# Design review of a minibinder against hydroxyisourate hydrolase

Target, hydroxyisourate hydrolase from Pseudomonadota: MIDKPLSRRSFLPTSLALGGLGLQLASAGNAHAADAPAMPAGLTTAPVSQAELSPRLTMHAIDIFHGTPGAAMKVDLSVLENGAYRPIKSIQTSPNGRPTDPLLLESTYKAGRYEVLLHIDEYFSRLDTPLPKPTFLSTVPLRFVVRNPQDRIHLAILFTPWSYSYYRGS

Starting binder: GRSVVRITVRFRLEDDDDDDDVAEVVIAAARRARRRRGRRPGARILPRVFPVESEDGDEYLVVEIIAIQ

Predicted starting complex, target first:
Amino acid sequence: MIDKPLSRRSFLPTSLALGGLGLQLASAGNAHAADAPAMPAGLTTAPVSQAELSPRLTMHAIDIFHGTPGAAMKVDLSVLENGAYRPIKSIQTSPNGRPTDPLLLESTYKAGRYEVLLHIDEYFSRLDTPLPKPTFLSTVPLRFVVRNPQDRIHLAILFTPWSYSYYRGS
Amino acid sequence: GRSVVRITVRFRLEDDDDDDDVAEVVIAAARRARRRRGRRPGARILPRVFPVESEDGDEYLVVEIIAIQ
């Protein structure tokens, strides 16, 4: 029924088409996202099954306010060393809301305490979003631990001008 | 009272879902919540994410998108 389609297909109800979405207890709301419309081009350039990916740190930013991927958001990655966060890299998310490359991969993917900074105010400002100024959120942190760098860790990030949530998707 | 739009999506955590499949569902839910609120750009939209366990011990991630006037 639901499989991992090549990502750009609509998520039609026959099916509960994407297989992995459970329908426990009458799927409240739109769990039947079976009615979901076709995704915009560029949203999903998903590779293969997540279980086959090498150990890595990845992220995906989703703009809940506009209902779009969080494209071109500036993101800063740092690692905690000697009581302070040391910068590792800064990137912008691609059109689908993901960095083009994993945030950490292979020899750079090590156990440690990390911080990702999301430049939410810059993001909404660049889109000319009509918000009171100064905006409620500015640059916000996500802090997490990598205990075993043999694991794949995916950060799913849902954000708006007023709040953000993140969770480990893997 | 105030108008509140709530769109809820559940994902079974034991499934091998592709992240992009989850993202498609979440984006569609966000668009639906936005359409139901109308065009007022000042209204707040808040995602809520929390785990739920069924009686069979299956774990789900619940994503709610709440639009508040």

All structures and changes in binding described here were computed, not measured in the lab.

1. The binder was changed by F11L and V22T, with no net effect on predicted binding. Position 11, on its first strand, had no steady target contact as either residue. On the helix, valine and the similarly sized threonine both only grazed target Y167. The pose shifted, but neither position appeared to contribute much, and the starting design remained the baseline.

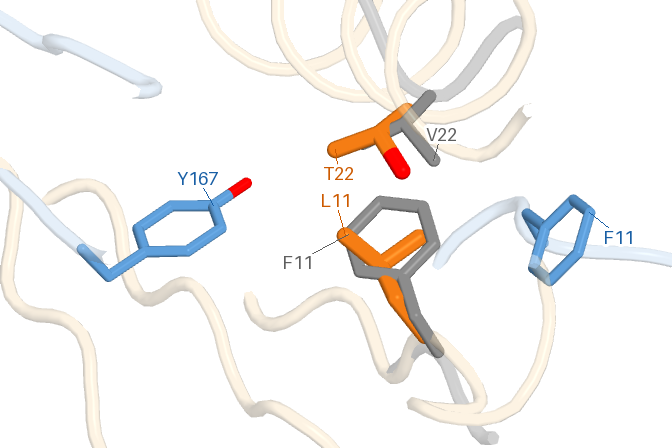
Binder edits F11L and V22T with target F11 and Y167, the old binder laid onto the new pose; old side chains are gray, new ones orange and target residues blue. Throughout, dashed lines are the polar contacts of just the one model drawn; the discussion ignores those that don't recur across predictions.

2. Here A23I and V49P sharply lowered predicted binding. The binder's helical A23 had brushed target M39, H60 and I62, while V49, on the second strand, lay against target S165 and Y167. The candidate could not be placed reliably. Isoleucine may have crowded the helix face, or proline, which lacks a backbone NH, may have disrupted the strand. Neither edit was kept.

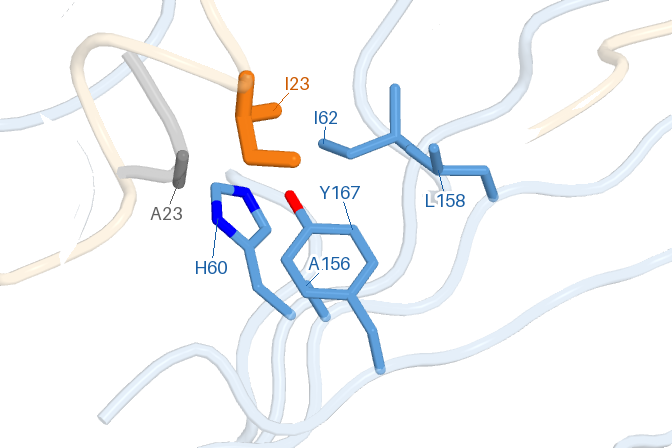
Binder edit A23I with target H60, I62, A156, L158 and Y167.

3. Following E24L and R34Y, the complex was predicted to be far less stable. Both edits removed charges from the binder's helix, where E24 had rested against target M39 and T44, and R34 against target H66. No trustworthy pose emerged, so the contacts could not show which replacement did the harm. The baseline stood.

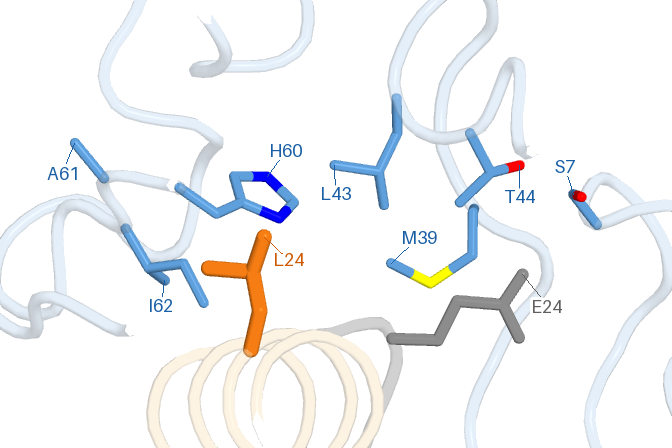
Binder edit E24L, laid onto the earlier design's pose, with target residues including M39, L43 and T44.

4. With D19Y, the candidate ranked alongside the baseline in predicted binding. On the binder's helix, D19 had hydrogen-bonded to target H60 and H154 and formed a salt bridge with target R98. Tyrosine gave up those bonds and lay against target Q50, H154, G169 and S170, while binder D20 lost its hydrogen bond to the backbone of target A46. The ring's packing may have offset the lost polar interactions. The edit was not retained.

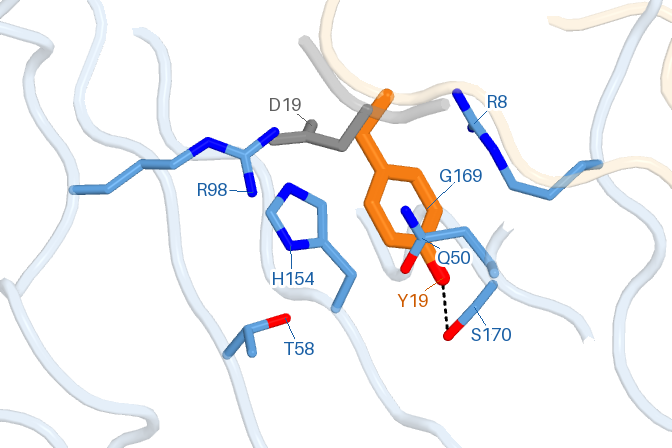
Binder edit D19Y with target residues including Q50, R98, H154, G169 and S170.

5. The next edits were V25T and A28S, and predicted binding held. The binder's helical V25 had touched target L21 and A33, and its A28 had touched target P37. Neither polar replacement kept a steady contact, and binder D20 moved off target A46, suggesting that these contacts were dispensable. The baseline was unchanged.

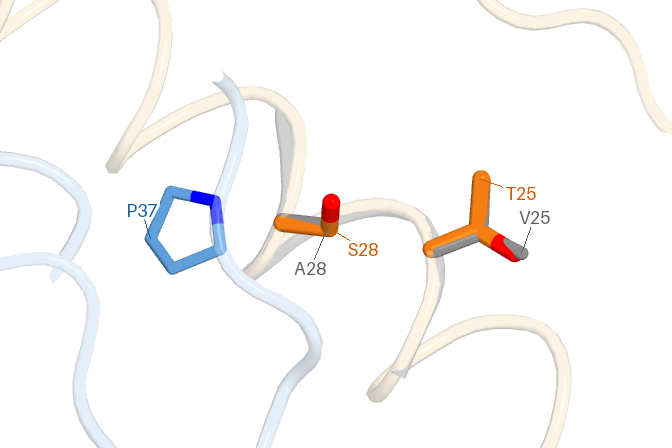
Binder edits V25T and A28S with target P37, the old binder laid onto the new pose.

6. The binder was changed by L46H, and a large enhancement in predicted binding followed. Leucine, on the second strand, had only skimmed target W162 and S163, whereas histidine formed a hydrogen bond to S163. Its ring nitrogens can donate or accept such bonds, which probably suited the serine better than a hydrocarbon side chain did. Binder D20 lost its packing against target A46 as the pose shifted. This candidate became the baseline.

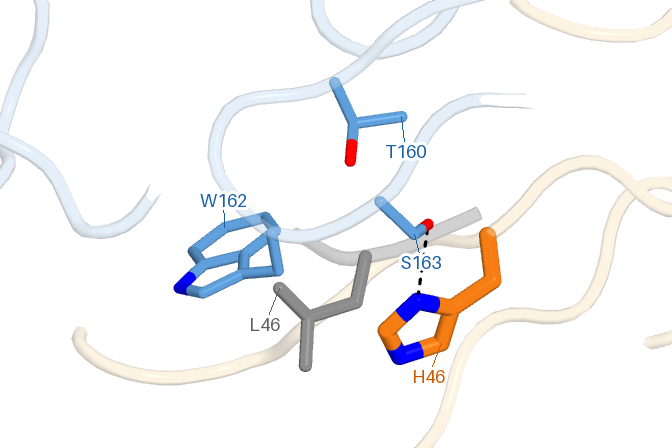
Binder edit L46H with target T160, W162 and S163.

7. Here R36N and I65L lowered predicted binding. Binder position 36, on the helix, had no steady contact before or after, and position 65, on the third strand, stayed against target I64. In the shifted pose, binder V49 gained a backbone hydrogen bond to target S165, but binder I45 lost both its backbone bond and its packing with target T160. That exchange may have been unfavorable, and both edits were dropped.

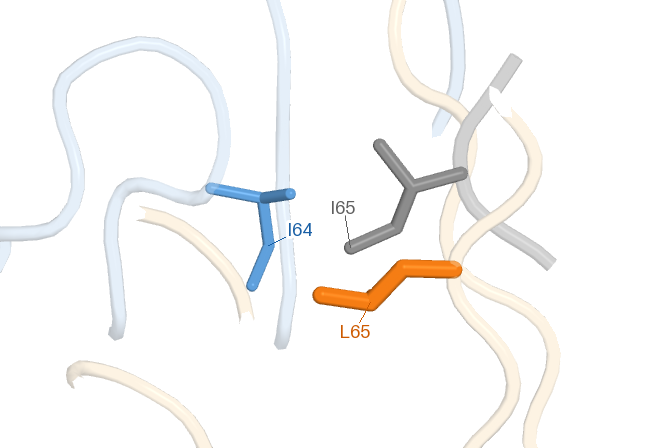
Binder edit I65L with target I64.

8. Following E24M and V63W, the modelled complex was much less stable. The binder's helical E24 had made only glancing contact with target T44, as had its third-strand V63 with target L158. Tryptophan may have been too bulky beside L158, but there was no reliable pose to check, and E24M could also have been responsible. The baseline stayed.

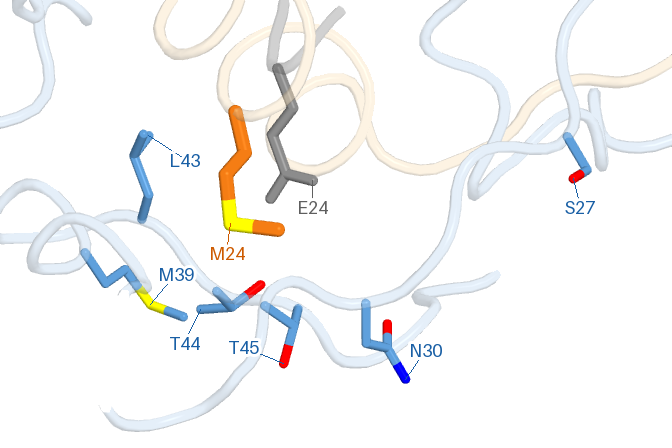
Binder edit E24M with target residues including M39, L43, T44 and T45.

9. With R36N and R48Y, the candidate was expected to bind about as well as the baseline. Binder position 36 again had no steady partner, and tyrosine at 48, on the second strand, grazed target S165 as arginine had. Tolerance of R36N here pointed toward I65L as the problem in candidate 7, although neither was tried alone. Nothing was carried forward.

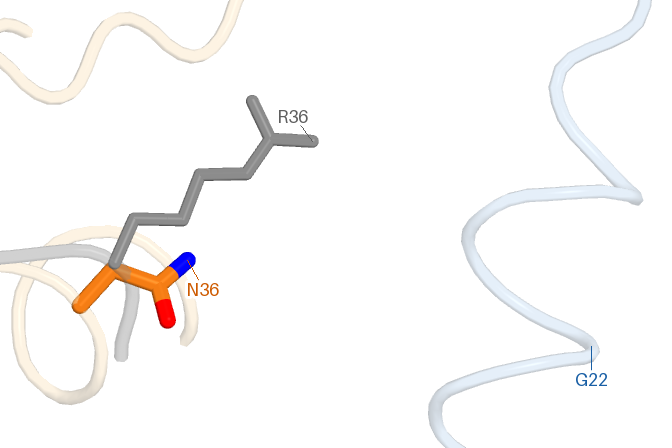
Binder edit R36N with target G22.

10. The edits were V49S and P51F, and predicted binding improved. On the binder's second strand, S49 kept valine's contact with target Y167 and added backbone and side-chain hydrogen bonds to target S165. F51 also reached Y167, whereas proline had made no steady contact, and binder D19 gained packing against target H60. Firmer strand pairing and contact between aromatic rings were both plausible contributors. The two edits joined L46H in the baseline.

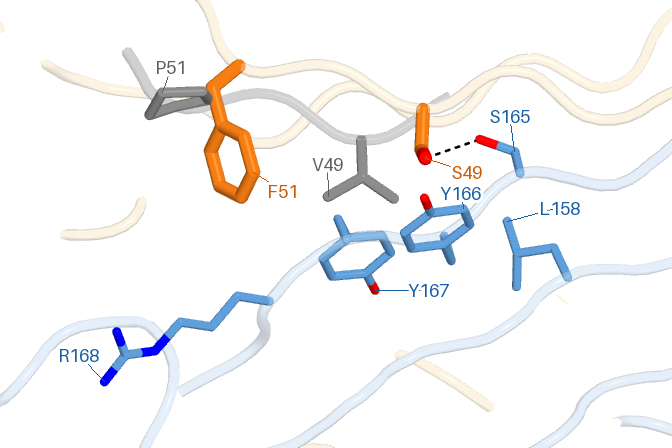
Binder edits V49S and P51F with target L158, S165, Y166, Y167 and R168.

11. The binder was changed by T8K and R48Q, and predicted binding was severely impaired. Its T8, on the first strand, had no steady target contact, and its R48 only brushed target S165, yet the candidate had no dependable pose. The contacts did not explain this loss. Both edits were discarded.

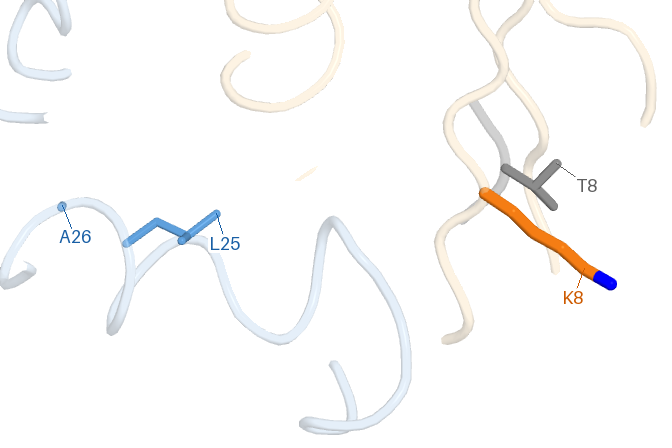
Binder edit T8K with target L25 and A26.

12. Here S49D greatly lowered predicted binding. The binder's serine had hydrogen-bonded to target S165 and sat against target Y167; with aspartate, no convincing complex was found. Since valine and serine had both been accommodated, the likely difficulty was a negative charge partly shielded from water between the paired strands. The baseline kept S49.

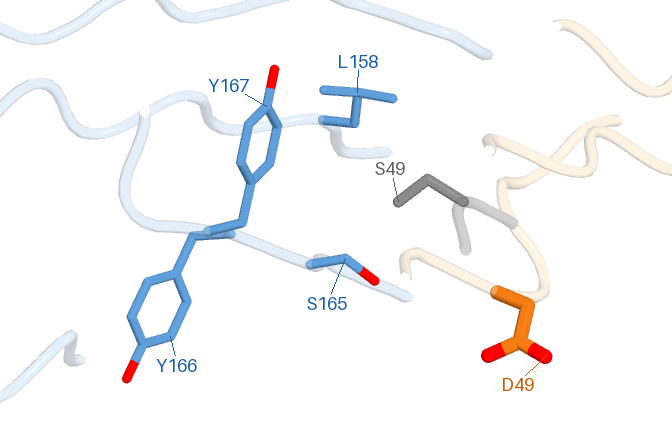
Binder edit S49D with target L158, S165, Y166 and Y167.

13. Following V26I and I66Y, the complex was predicted to be more stable. The binder's helical position 26 lay against target L158 before and after, while position 66, on the third strand, had no steady target contact in either form. Packing was lost between binder D19 and target H60, and between binder E24 and target M39. The larger isoleucine may have fitted more snugly against L158, but the contacts did not settle which edit helped. Both entered the baseline.

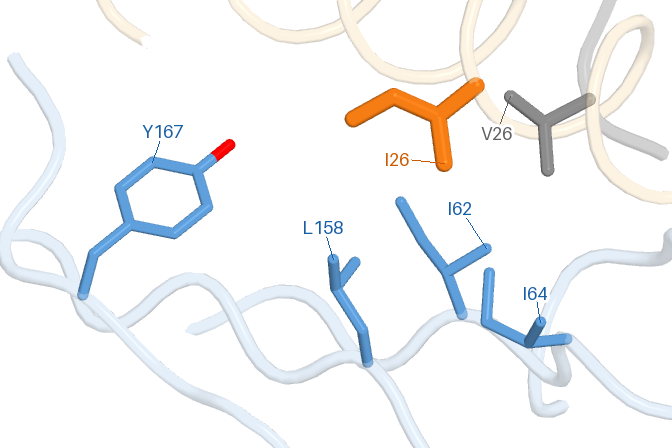
Binder edit V26I with target I62, I64, L158 and Y167.

14. With V52E, the candidate ranked level with the baseline in predicted binding. Neither residue at this second-strand position engaged the target steadily, which probably explained why a negative charge was tolerated here and not at 49. Binder R34 slipped away from target H66 at no evident cost. The edit was not adopted.

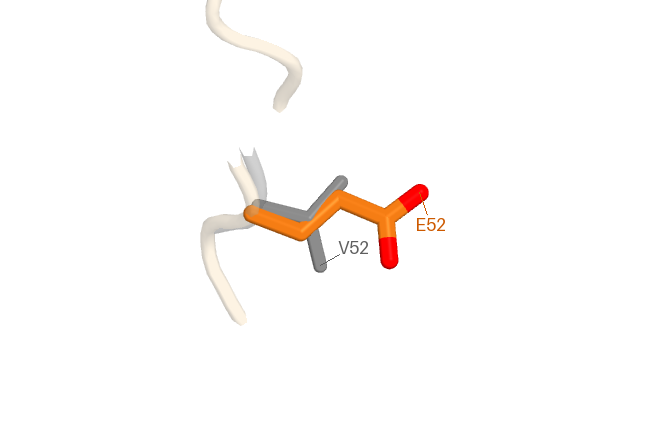
Binder edit V52E, with no target residue close enough to be drawn.

15. For the edits E24D and I45V, predicted binding held. The binder's helical E24 by now had no steady contact, nor did aspartate. On the second strand, valine preserved isoleucine's packing against target I64, F65 and T160 and its backbone bond to T160, consistent with their similar branched, hydrophobic side chains. Binder R37 gained packing against target F65 and a hydrogen bond to its backbone, without net benefit. The baseline was retained.

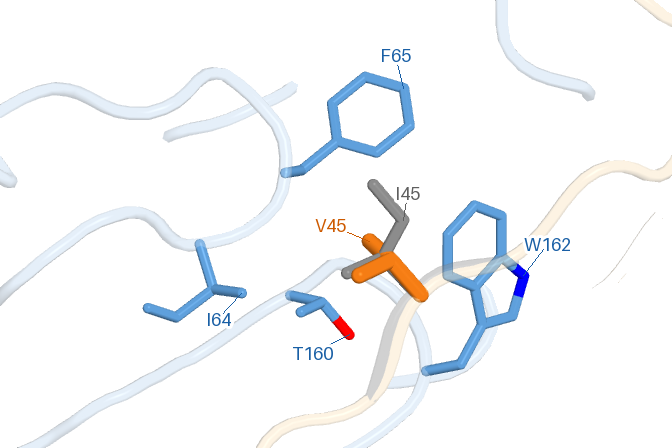
Binder edit I45V with target I64, F65, T160 and W162, the old binder laid onto the new pose.

16. The binder was changed by D19N and P47V, and a large impairment in predicted binding followed. The pose was different. On the helix, neutral asparagine still touched target H154 but lost the salt bridge to target R98 and the hydrogen bonds to target H60 and H154. On the second strand, valine kept proline's contacts with target I64 and L158 but not those with T160, Y164 and S165. The earlier tolerance of D19Y cast some suspicion on P47V, although neither edit was isolated. Both were dropped.

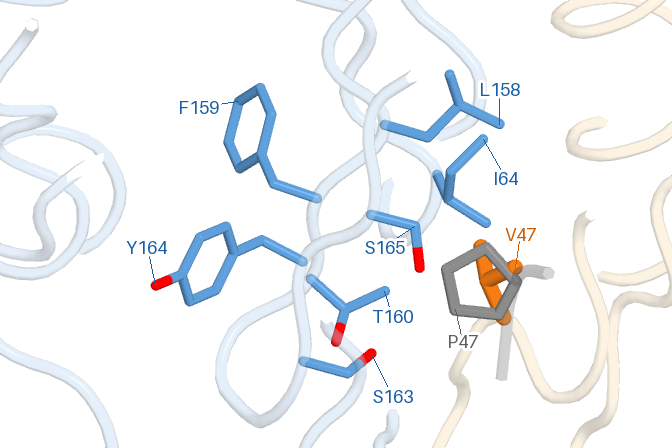
Binder edit P47V with target residues including I64, L158, T160, Y164 and S165.

The best design was candidate 13, carrying V26I, L46H, V49S, P51F and I66Y. It was predicted to bind far better than the start, with a confidently modelled interface.

Final binder: GRSVVRITVRFRLEDDDDDDDVAEVIIAAARRARRRRGRRPGARIHPRSFFVESEDGDEYLVVEIYAIQ

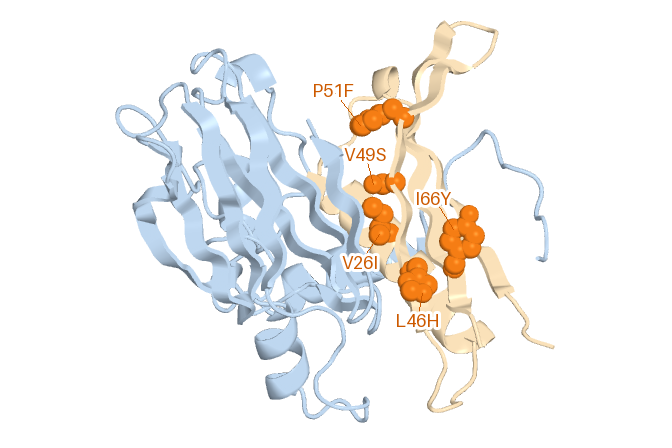
The whole final complex, with the target pale blue, the binder pale orange and side chains that differ from the start as orange spheres.

The predictions favored a binder strand paired with target T160 and S165 through backbone hydrogen bonds. Along it, they supported isoleucine or valine at 45 against target I64 and F65, proline at 47 against target I64 and L158, and, most clearly, histidine at 46 bonding to target S163. Serine at 49 and phenylalanine at 51 were favored as a pair, beside target S165 and Y167.

On the helix, the favored design set hydrophobic A23, I26, I27 and A30 against the patch formed by target I62, I64 and L158, with third-strand V63 and I65 alongside. Acidic D19 and D20 paired with target R98, though tyrosine was tolerated at 19, and binder R31 bonded to the backbone of target G67.

The predictions argued most directly against aspartate at binder position 49. Proline at 49, added bulk at 23 or 63, a hydrophobic residue at 24, valine at 47 and leucine at 65 also warranted caution, but each was disfavored only in combination with another edit.